Scientist: The target is the NADP-dependent 3-hydroxy acid dehydrogenase YdfG.

Target sequence: MNLTNNTILITGGAAGIGFALARALALRGNRVIICGRNQTALDSAQAQVPELVTRVCDLNDSASRRALVGWLHAAHPDLNVLVNNAGVQYRRQLAEPDALDGLELEVATNFTAPVLLTGALLPALQRHPSVIINVSSGLAFAPMADVPVYCATKAALHSYTLSLRHQLRHTSVRVVEMAPPIVDTGLGGGARSSGTASAPMMSADDFVADALAQLATGQDEVLVGLSAGSRKMGEALFARMNRA

Starting minibinder sequence: SMNFGNMTPAQFWQYIQSLAGDGDADDDLLEYLRQLVEQYIRYAENVSDREARELRRRMNRMIRRHRRRRRQ

A model of the two together, with the target as the first chain:
């Protein structure tokens, strides 16, 4: 992928690895548009990187999503990169009474919204050379039992991404899966409300440097750090990580 | 459950041993564990050079042990 002179939409771009990607791509001479639900977080991101274009959007609300798409068509018709990065993660003990709190939000944010947004933007993206980047996780390949619905949503996104790439293979649209490392969630507790790369073991800057280097080489799967091993081993790694 | 940044080198090594099992790790798992040791050394707070060298030495011995047992 060419890493300069693009118009890029990053969902969940106000925090975590989404913001780290946004900042690094903006510094490389791209027009970077970030969206998210939280106006304060978007304003804070823009204060740090003034050239960011921001747009409030709840991707789980059909009217809000349609407004974003309409605005993109009018204001940014040269959009040629879509980064589906927004996500939330809930730690769950499935035997507990409130185990499924936030289930519909987690599924909608991590899977349904990327599919719907991609479908809405695909006619415009097909008009010129473009890239769709779906941010999955090493947990798509080797799940952690403590975050069972999150892992399922990332596995679903991985599967969808394979089919999308195949169906678009004769078009001007390239499809890339970006899988942050399994340990990037290295926190043992609490729900996560964004697609933030919050693994204390790998910095957001180190993640972005490796991810962009792989993107520049034209790989279809950008497997950062331990995600390469997770992709290769799959369920065999799951058995090891959950033996105890 | 897995915040490696808060583990001491001894706790982290016990975790690595639990993932490796009793000599049945294949080469793919052993390489994954080696990368996990290097990630811990790079990102964990307060790992000394001496501790890093010891973790690497233990990992190398584990790799050799598992490879020998699989070939027998």
């Amino acid at each position: 992928m060419n890493l300069t002179n693009n118009t890029i939409l990053i969902t969940g771009g106000a925090a975590g690895i989404g913001f780290a990607l946004a900042r690094a791509l903006a510094l490389r001479g791209n027009r970077v548009i970030i969206c998210g639900r939280n106006q304060t977080a978007l304003d804070s991101a823009q204060a740090q990187v003034p050239e960011l274009v921001t747009r409030v959007c709840d991707l789980n609300d059909s009217a809000s999503r349609r407004a974003l798409v309409g605005w993109l068509h009018a204001a940014h018709p040269d959009l040629n990169v879509l980064v589906n990065n927004a996500g939330v993660q809930y730690r769950r003990q499935l035997a507990e009474p409130d185990a499924l709190d936030g289930l519909e939000l987690e599924v909608a944010t991590n899977f349904t919204a990327p599919v719907l947004l991609t479908g809405a933007l695909l006619p415009a993206l097909q008009r010129h050379p473009s890239v769709i980047i779906n941010v999955s996780s090493g947990l798509a390949f080797a799940p952690m039992a403590d975050v069972p619905v999150y892992c399922a949503t990332k596995a679903a996104l991985h599967s969808y991404t394979l089919s999308l790439r195949h169906q678009l293979r004769h078009t001007s649209v390239r499809v890339v899966e970006m899988a942050p490392p399994i340990v990037d969630t290295g926190l043992g507790g609490g729900a996560r409300s964004s697609g933030t790369a919050s693994a204390p073991m790998m910095s957001a800057d180190d993640f972005v440097a490796d991810a962009l280097a792989q993107l520049a080489t034209g790989q279809d799967e950008v497997l950062v750090g331990l995600s390469a091993g997770s992709r290769k081993m799959g369920e065999a790694l799951f058995a090891r990580m959950n033996r105890a | 459950s897995m915040n490696f940044g808060n583990m001491t080198p001894a706790q982290f090594w016990q975790y690595i041993q639990s993932l490796a099992g009793d000599g049945d790790a294949d080469d793919d798992l052993l390489e994954y564990l080696r990368q996990l040791v290097e990630q811990y050394i790079r990102y964990a707070e307060n790992v000394s050079d001496r501790e890093a060298r010891e973790l690497r030495r233990r990992m190398n011995r584990m790799i050799r042990r598992h490879r020998r047992r699989r070939r027998q």

The structures and binding effects here are all computed, not measured. What does the binder mutation M2P do?

Colleague: Predicted affinity is about the same. M2, in the binder's N-terminal loop, only grazes target M144, and proline finds no lasting contact, so there seems little to lose. The starting design remains the current lead.

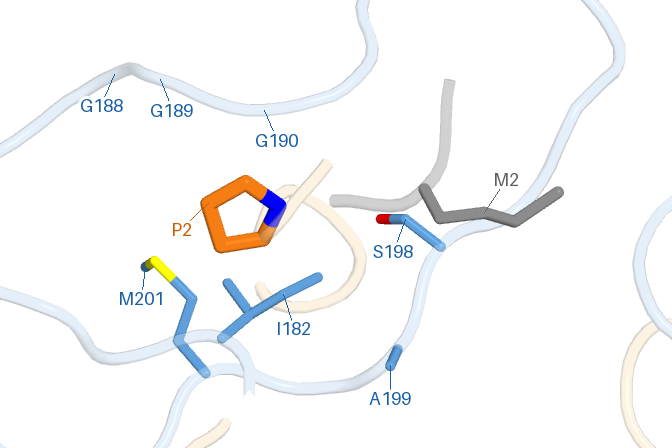
M2P, with the old binder laid onto the new pose, shows the old side chain in gray, the new in orange, and target residues including I182, S198 and M201 in blue. Throughout, dashed lines are the polar contacts of just the one model drawn; the text counts only contacts that most of the models share.

Scientist: And M2L, at the same position?

Colleague: It is predicted to be harmless, with no gain, so methionine stays. Leucine, though also hydrophobic, gives up the faint touch on target M144 without settling anywhere else.

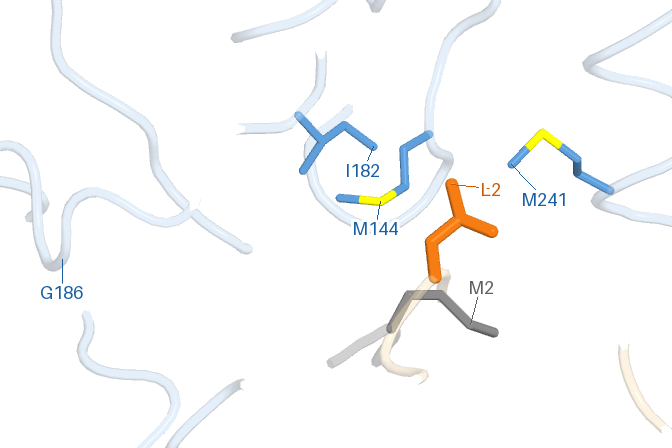
M2L is shown with target M144, I182, G186 and M241.

Scientist: What about Y15V, in the binder's first helix?

Colleague: Predicted affinity hardly moves, and the mutation is dropped. Tyrosine brushes target M241, whereas the shorter valine has no stable partner. Elsewhere, binder F4 comes to rest against target S198, with no evident net benefit.

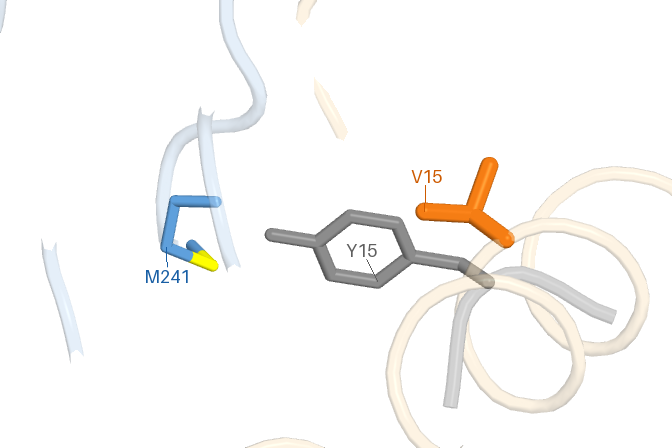
Y15V appears beside target M241.

Scientist: Further along that helix, how does L19I fare?

Colleague: It gives a better predicted binder, which becomes the current lead. Both residues lie against target M241 and hydrogen-bond through their backbone to target R240. Isoleucine branches closer to the backbone and may fit a little differently, but the unchanged contacts don't explain the gain.

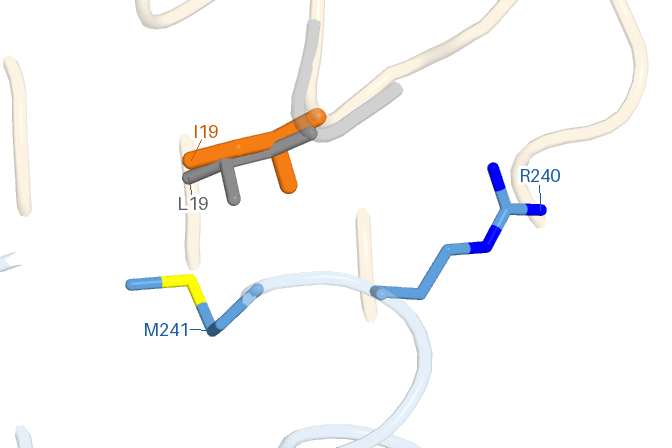
L19I is drawn with target R240 and M241.

Scientist: With I19 in place, what does Y40D do in the second helix?

Colleague: Predicted affinity is lower, so tyrosine stays. It only skims target P200, while aspartate sits more fully against it. Closer contact need not be favorable: a carboxylate beside a nonpolar proline ring probably loses water without gaining a polar partner.

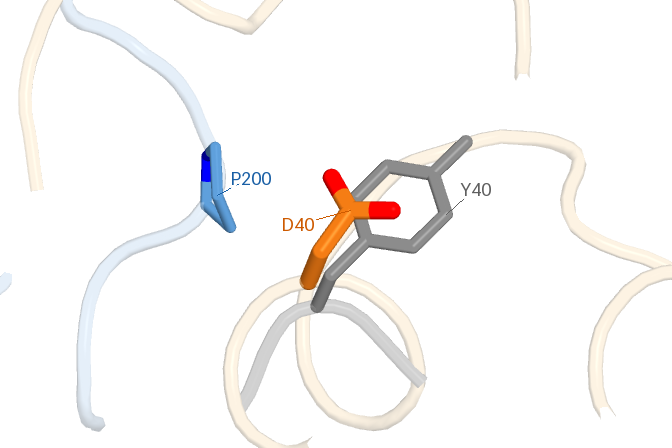
Y40D is shown next to target P200.

Scientist: The next round pairs G5N in the N-terminal loop with L36M in the second helix. What happens?

Colleague: Predicted affinity is higher, and both join I19 in the current lead. Methionine keeps leucine's contact with target L226 and also reaches A199, plausibly because its longer, flexible chain can span these nonpolar residues. Asparagine lightly touches target M201, where glycine had no regular partner, and binder F4 gains contact with target S198. Since the mutations arrive together, neither can take the credit alone.

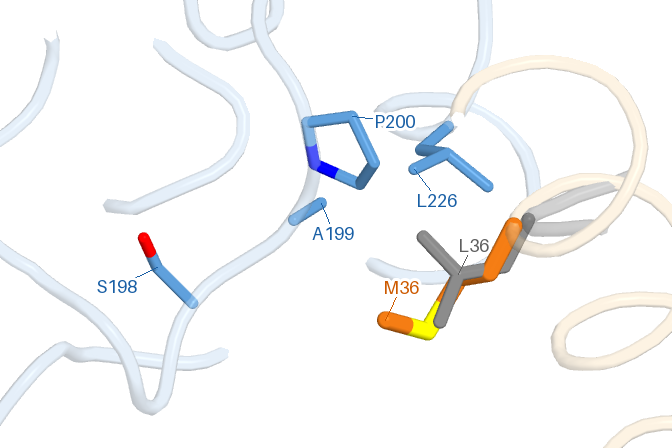
L36M is shown among target S198, A199, P200 and L226.

Scientist: What about F4Q, in that same loop?

Colleague: It is neither a better nor a poorer predicted binder, and is not kept. Phenylalanine lies along target T196, S198, A199 and P200, while glutamine meets M201 instead. Binder N5 picks up target P200, so the loop may rearrange enough to compensate for the missing ring.

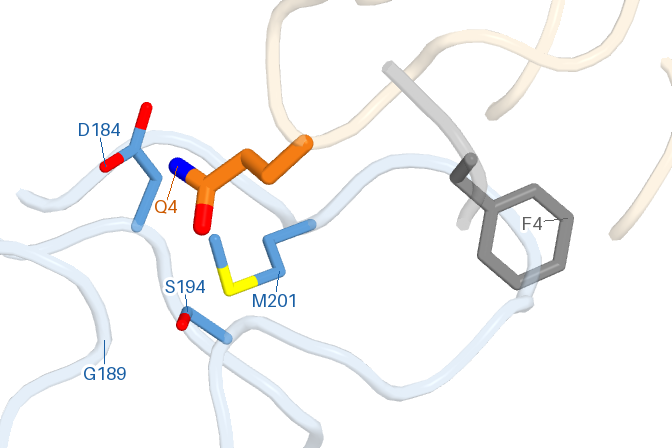
F4Q is shown with target D184, G189, S194 and M201, with the old binder laid onto the new pose.

Scientist: How do L29I and Y32M fare together in the second helix?

Colleague: The pair is predicted to be very harmful and is discarded. In the current lead, L29 rests against target M233 and R240, and Y32 covers target L226, G229, M233 and L237. The variant cannot be placed reliably, so its contacts are unknown. Losing the broad aromatic ring could leave this hydrophobic patch poorly filled, and isoleucine's branching could disturb the helix, but either mutation or both might be responsible.

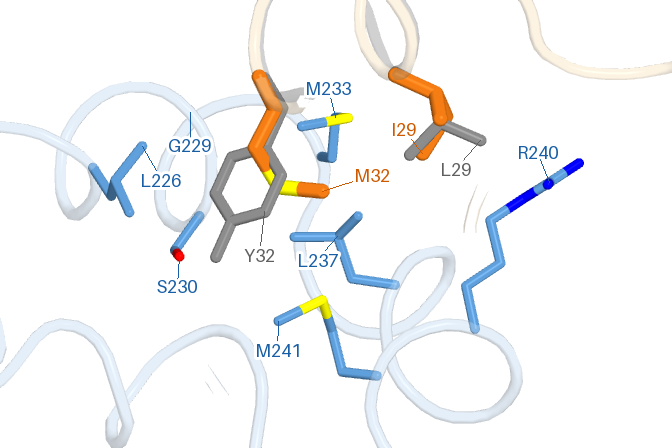
L29I and Y32M are drawn with target residues including L226, M233, L237 and R240.

Scientist: And Q35W, about a turn along the helix?

Colleague: Predicted affinity is far lower, so the current lead stands. Glutamine just reaches target G225 and L226, and with tryptophan no trustworthy binding arrangement emerges. One possibility is that the large, rigid indole has no room there.

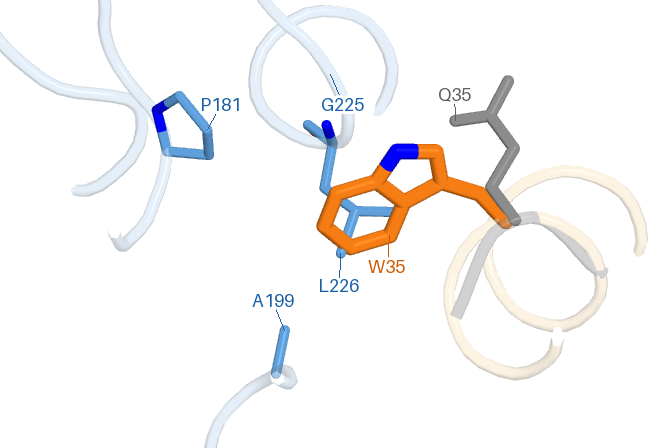
Q35W, laid onto the earlier design's pose, is shown with target P181, A199, G225 and L226.

Scientist: What does Q35L do?

Colleague: Predicted affinity is essentially unchanged, and glutamine stays. Leucine turns a glancing contact with target L226 into proper packing. Binder M2 and Y15 gain hydrogen bonds to the backbone of target A197 and S198, respectively, while binder I19 loses its packing against target R240. That leucine is tolerated suggests tryptophan's problem is size or shape rather than hydrophobicity.

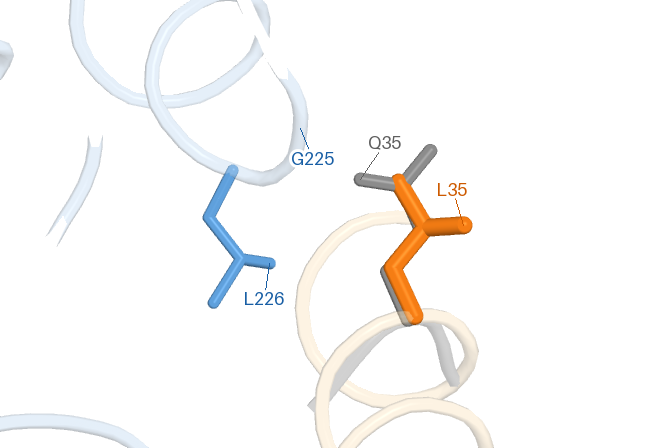
Q35L appears with target G225 and L226.

Scientist: Still in the second helix, what about Q39T?

Colleague: It is predicted to be neutral and is not carried forward. Glutamine touches target P200 and L226, and the shorter threonine retains only P200. New contacts from binder S1 to target T196 and binder N5 to target M201 may offset the loss.

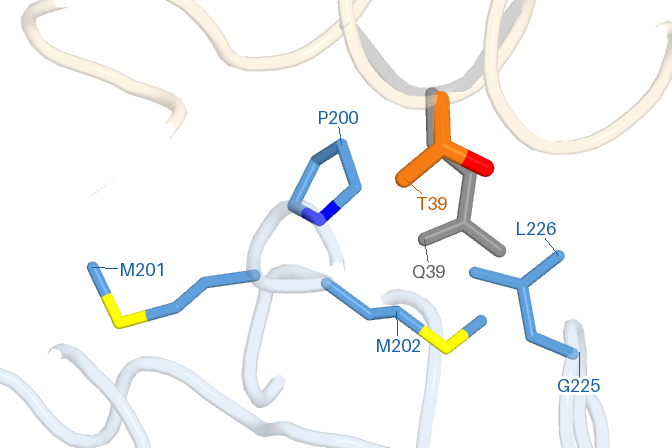
Q39T is shown with target P200, M201, M202, G225 and L226.

Scientist: Back in the N-terminal loop, how does F4V turn out?

Colleague: It is predicted to be helpful, and V4 enters the current lead. Valine gives up phenylalanine's contact with target T196, keeps S198, A199 and P200, and forms a backbone-to-backbone hydrogen bond with A197. Binder M2 also pairs with that backbone, binder N3 hydrogen-bonds to the backbone of target G195, and binder S1 settles against target T196. Valine favors extended conformations, which may help the two loops line up. Merely removing the ring seems insufficient, since glutamine brings no gain.

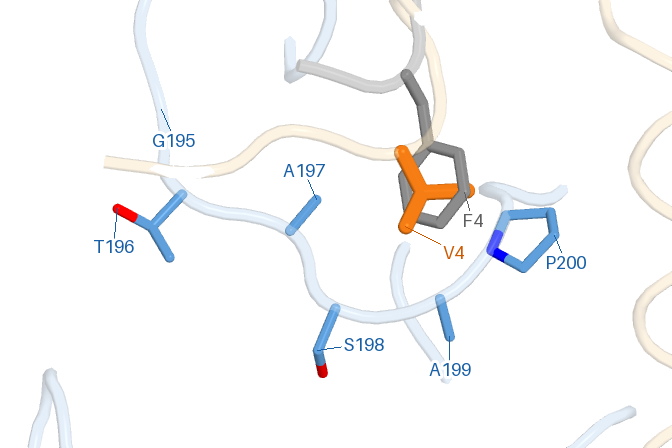
F4V is drawn alongside target G195 through P200.

Scientist: What does N60D do in the third helix?

Colleague: Predicted affinity stays level, so it is left out. Neither residue holds a contact with the target. The hydrogen bond from binder S1 to target T196 disappears, apparently at little cost.

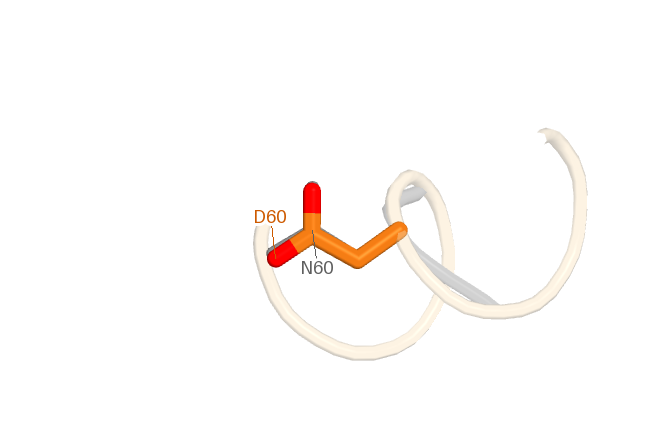
N60D is shown with no target residue near enough to draw.

Scientist: And S18Q, in the first helix?

Colleague: The result is a comparable predicted binder, and serine stays. Serine has no consistent partner, and the longer glutamine only brushes target R243 and A244, probably too lightly to matter.

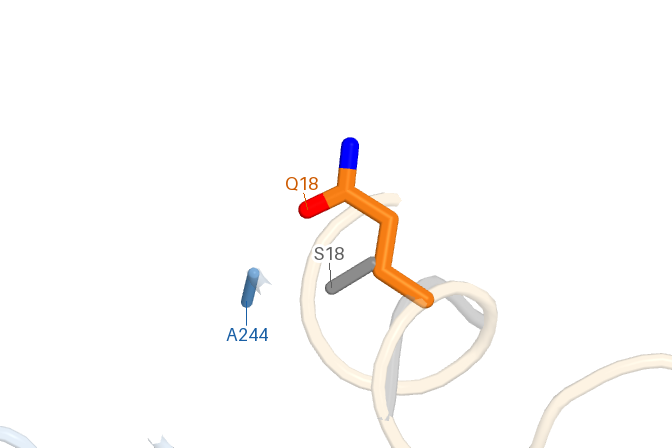
S18Q appears near target A244.

Scientist: How about R42K, in the second helix?

Colleague: That swap is predicted to be harmless, but is not adopted. Arginine and lysine both form a salt bridge with target D206, so either positive side chain seems to serve.

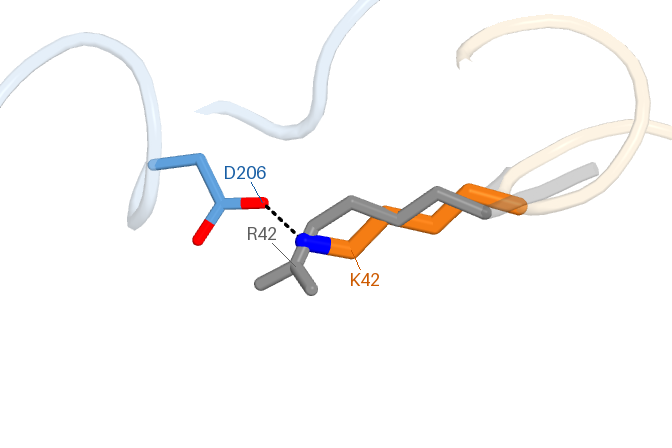
R42K is shown with target D206.

Scientist: What comes of M62L, in the third helix?

Colleague: There is no real change in predicted affinity, and the current lead holds. Neither hydrophobic side chain engages the target in any sustained way.

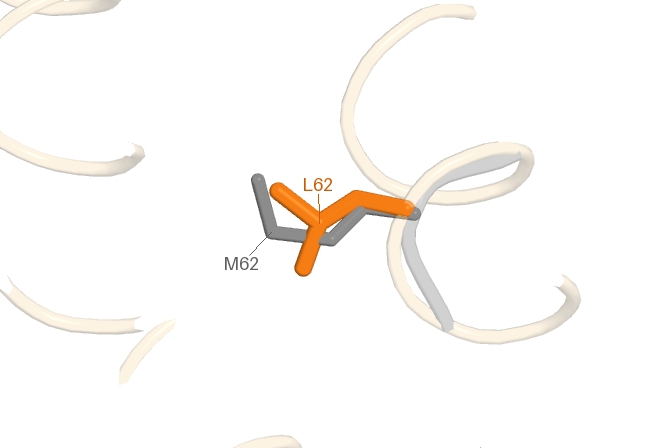
M62L is shown without target residues, as none lies close enough.

Scientist: Which design is best overall?

Colleague: The one carrying F4V, G5N, L19I and L36M. It is a far better predicted binder than the start, and its interface is modelled with confidence.

Final sequence: SMNVNNMTPAQFWQYIQSIAGDGDADDDLLEYLRQMVEQYIRYAENVSDREARELRRRMNRMIRRHRRRRRQ

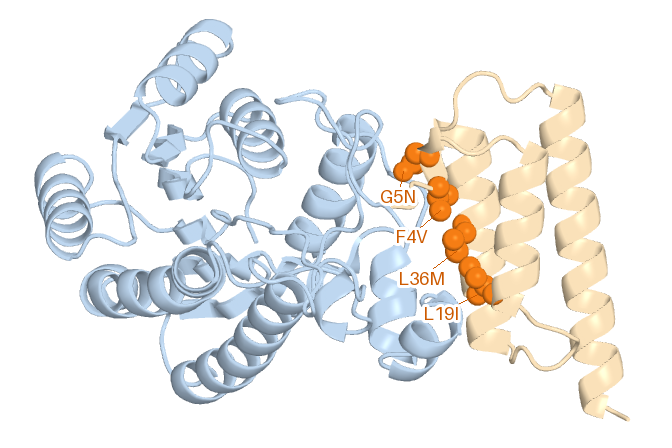
The whole final complex shows the target in pale blue and the binder in pale orange, with the side chains changed by F4V, G5N, L19I and L36M as orange spheres.

Scientist: So what does this target want from a binder?

Colleague: The predictions favor an N-terminal loop that runs along target G195 to M201 and hydrogen-bonds to its backbone, with compact, branched valine at binder position 4. They also favor asparagine at 5 and flexible, nonpolar methionine at 36, though only the pair is tested. In the final complex, N5 hydrogen-bonds to the backbone of target M201, and M36 spans target A199, P200 and L226.

Against the target's helices, they favor hydrophobic packing: binder I19 on target M241, and binder L29 and aromatic Y32 around target M233. Complementary charges border this surface, with binder D24 and D28 meeting target R240 and K232, and arginine or lysine at binder 42 meeting target D206. Binder Y43 also packs broadly and hydrogen-bonds to target D184, although no round varies it or those aspartates.

The predictions argue against tryptophan at binder 35, aspartate at 40 beside target P200, and the combination of L29I and Y32M. They offer little reward for the substitutions tried at binder 2, 15, 18, 60 and 62, where the replaced residues make slight contact or none in the designs being mutated.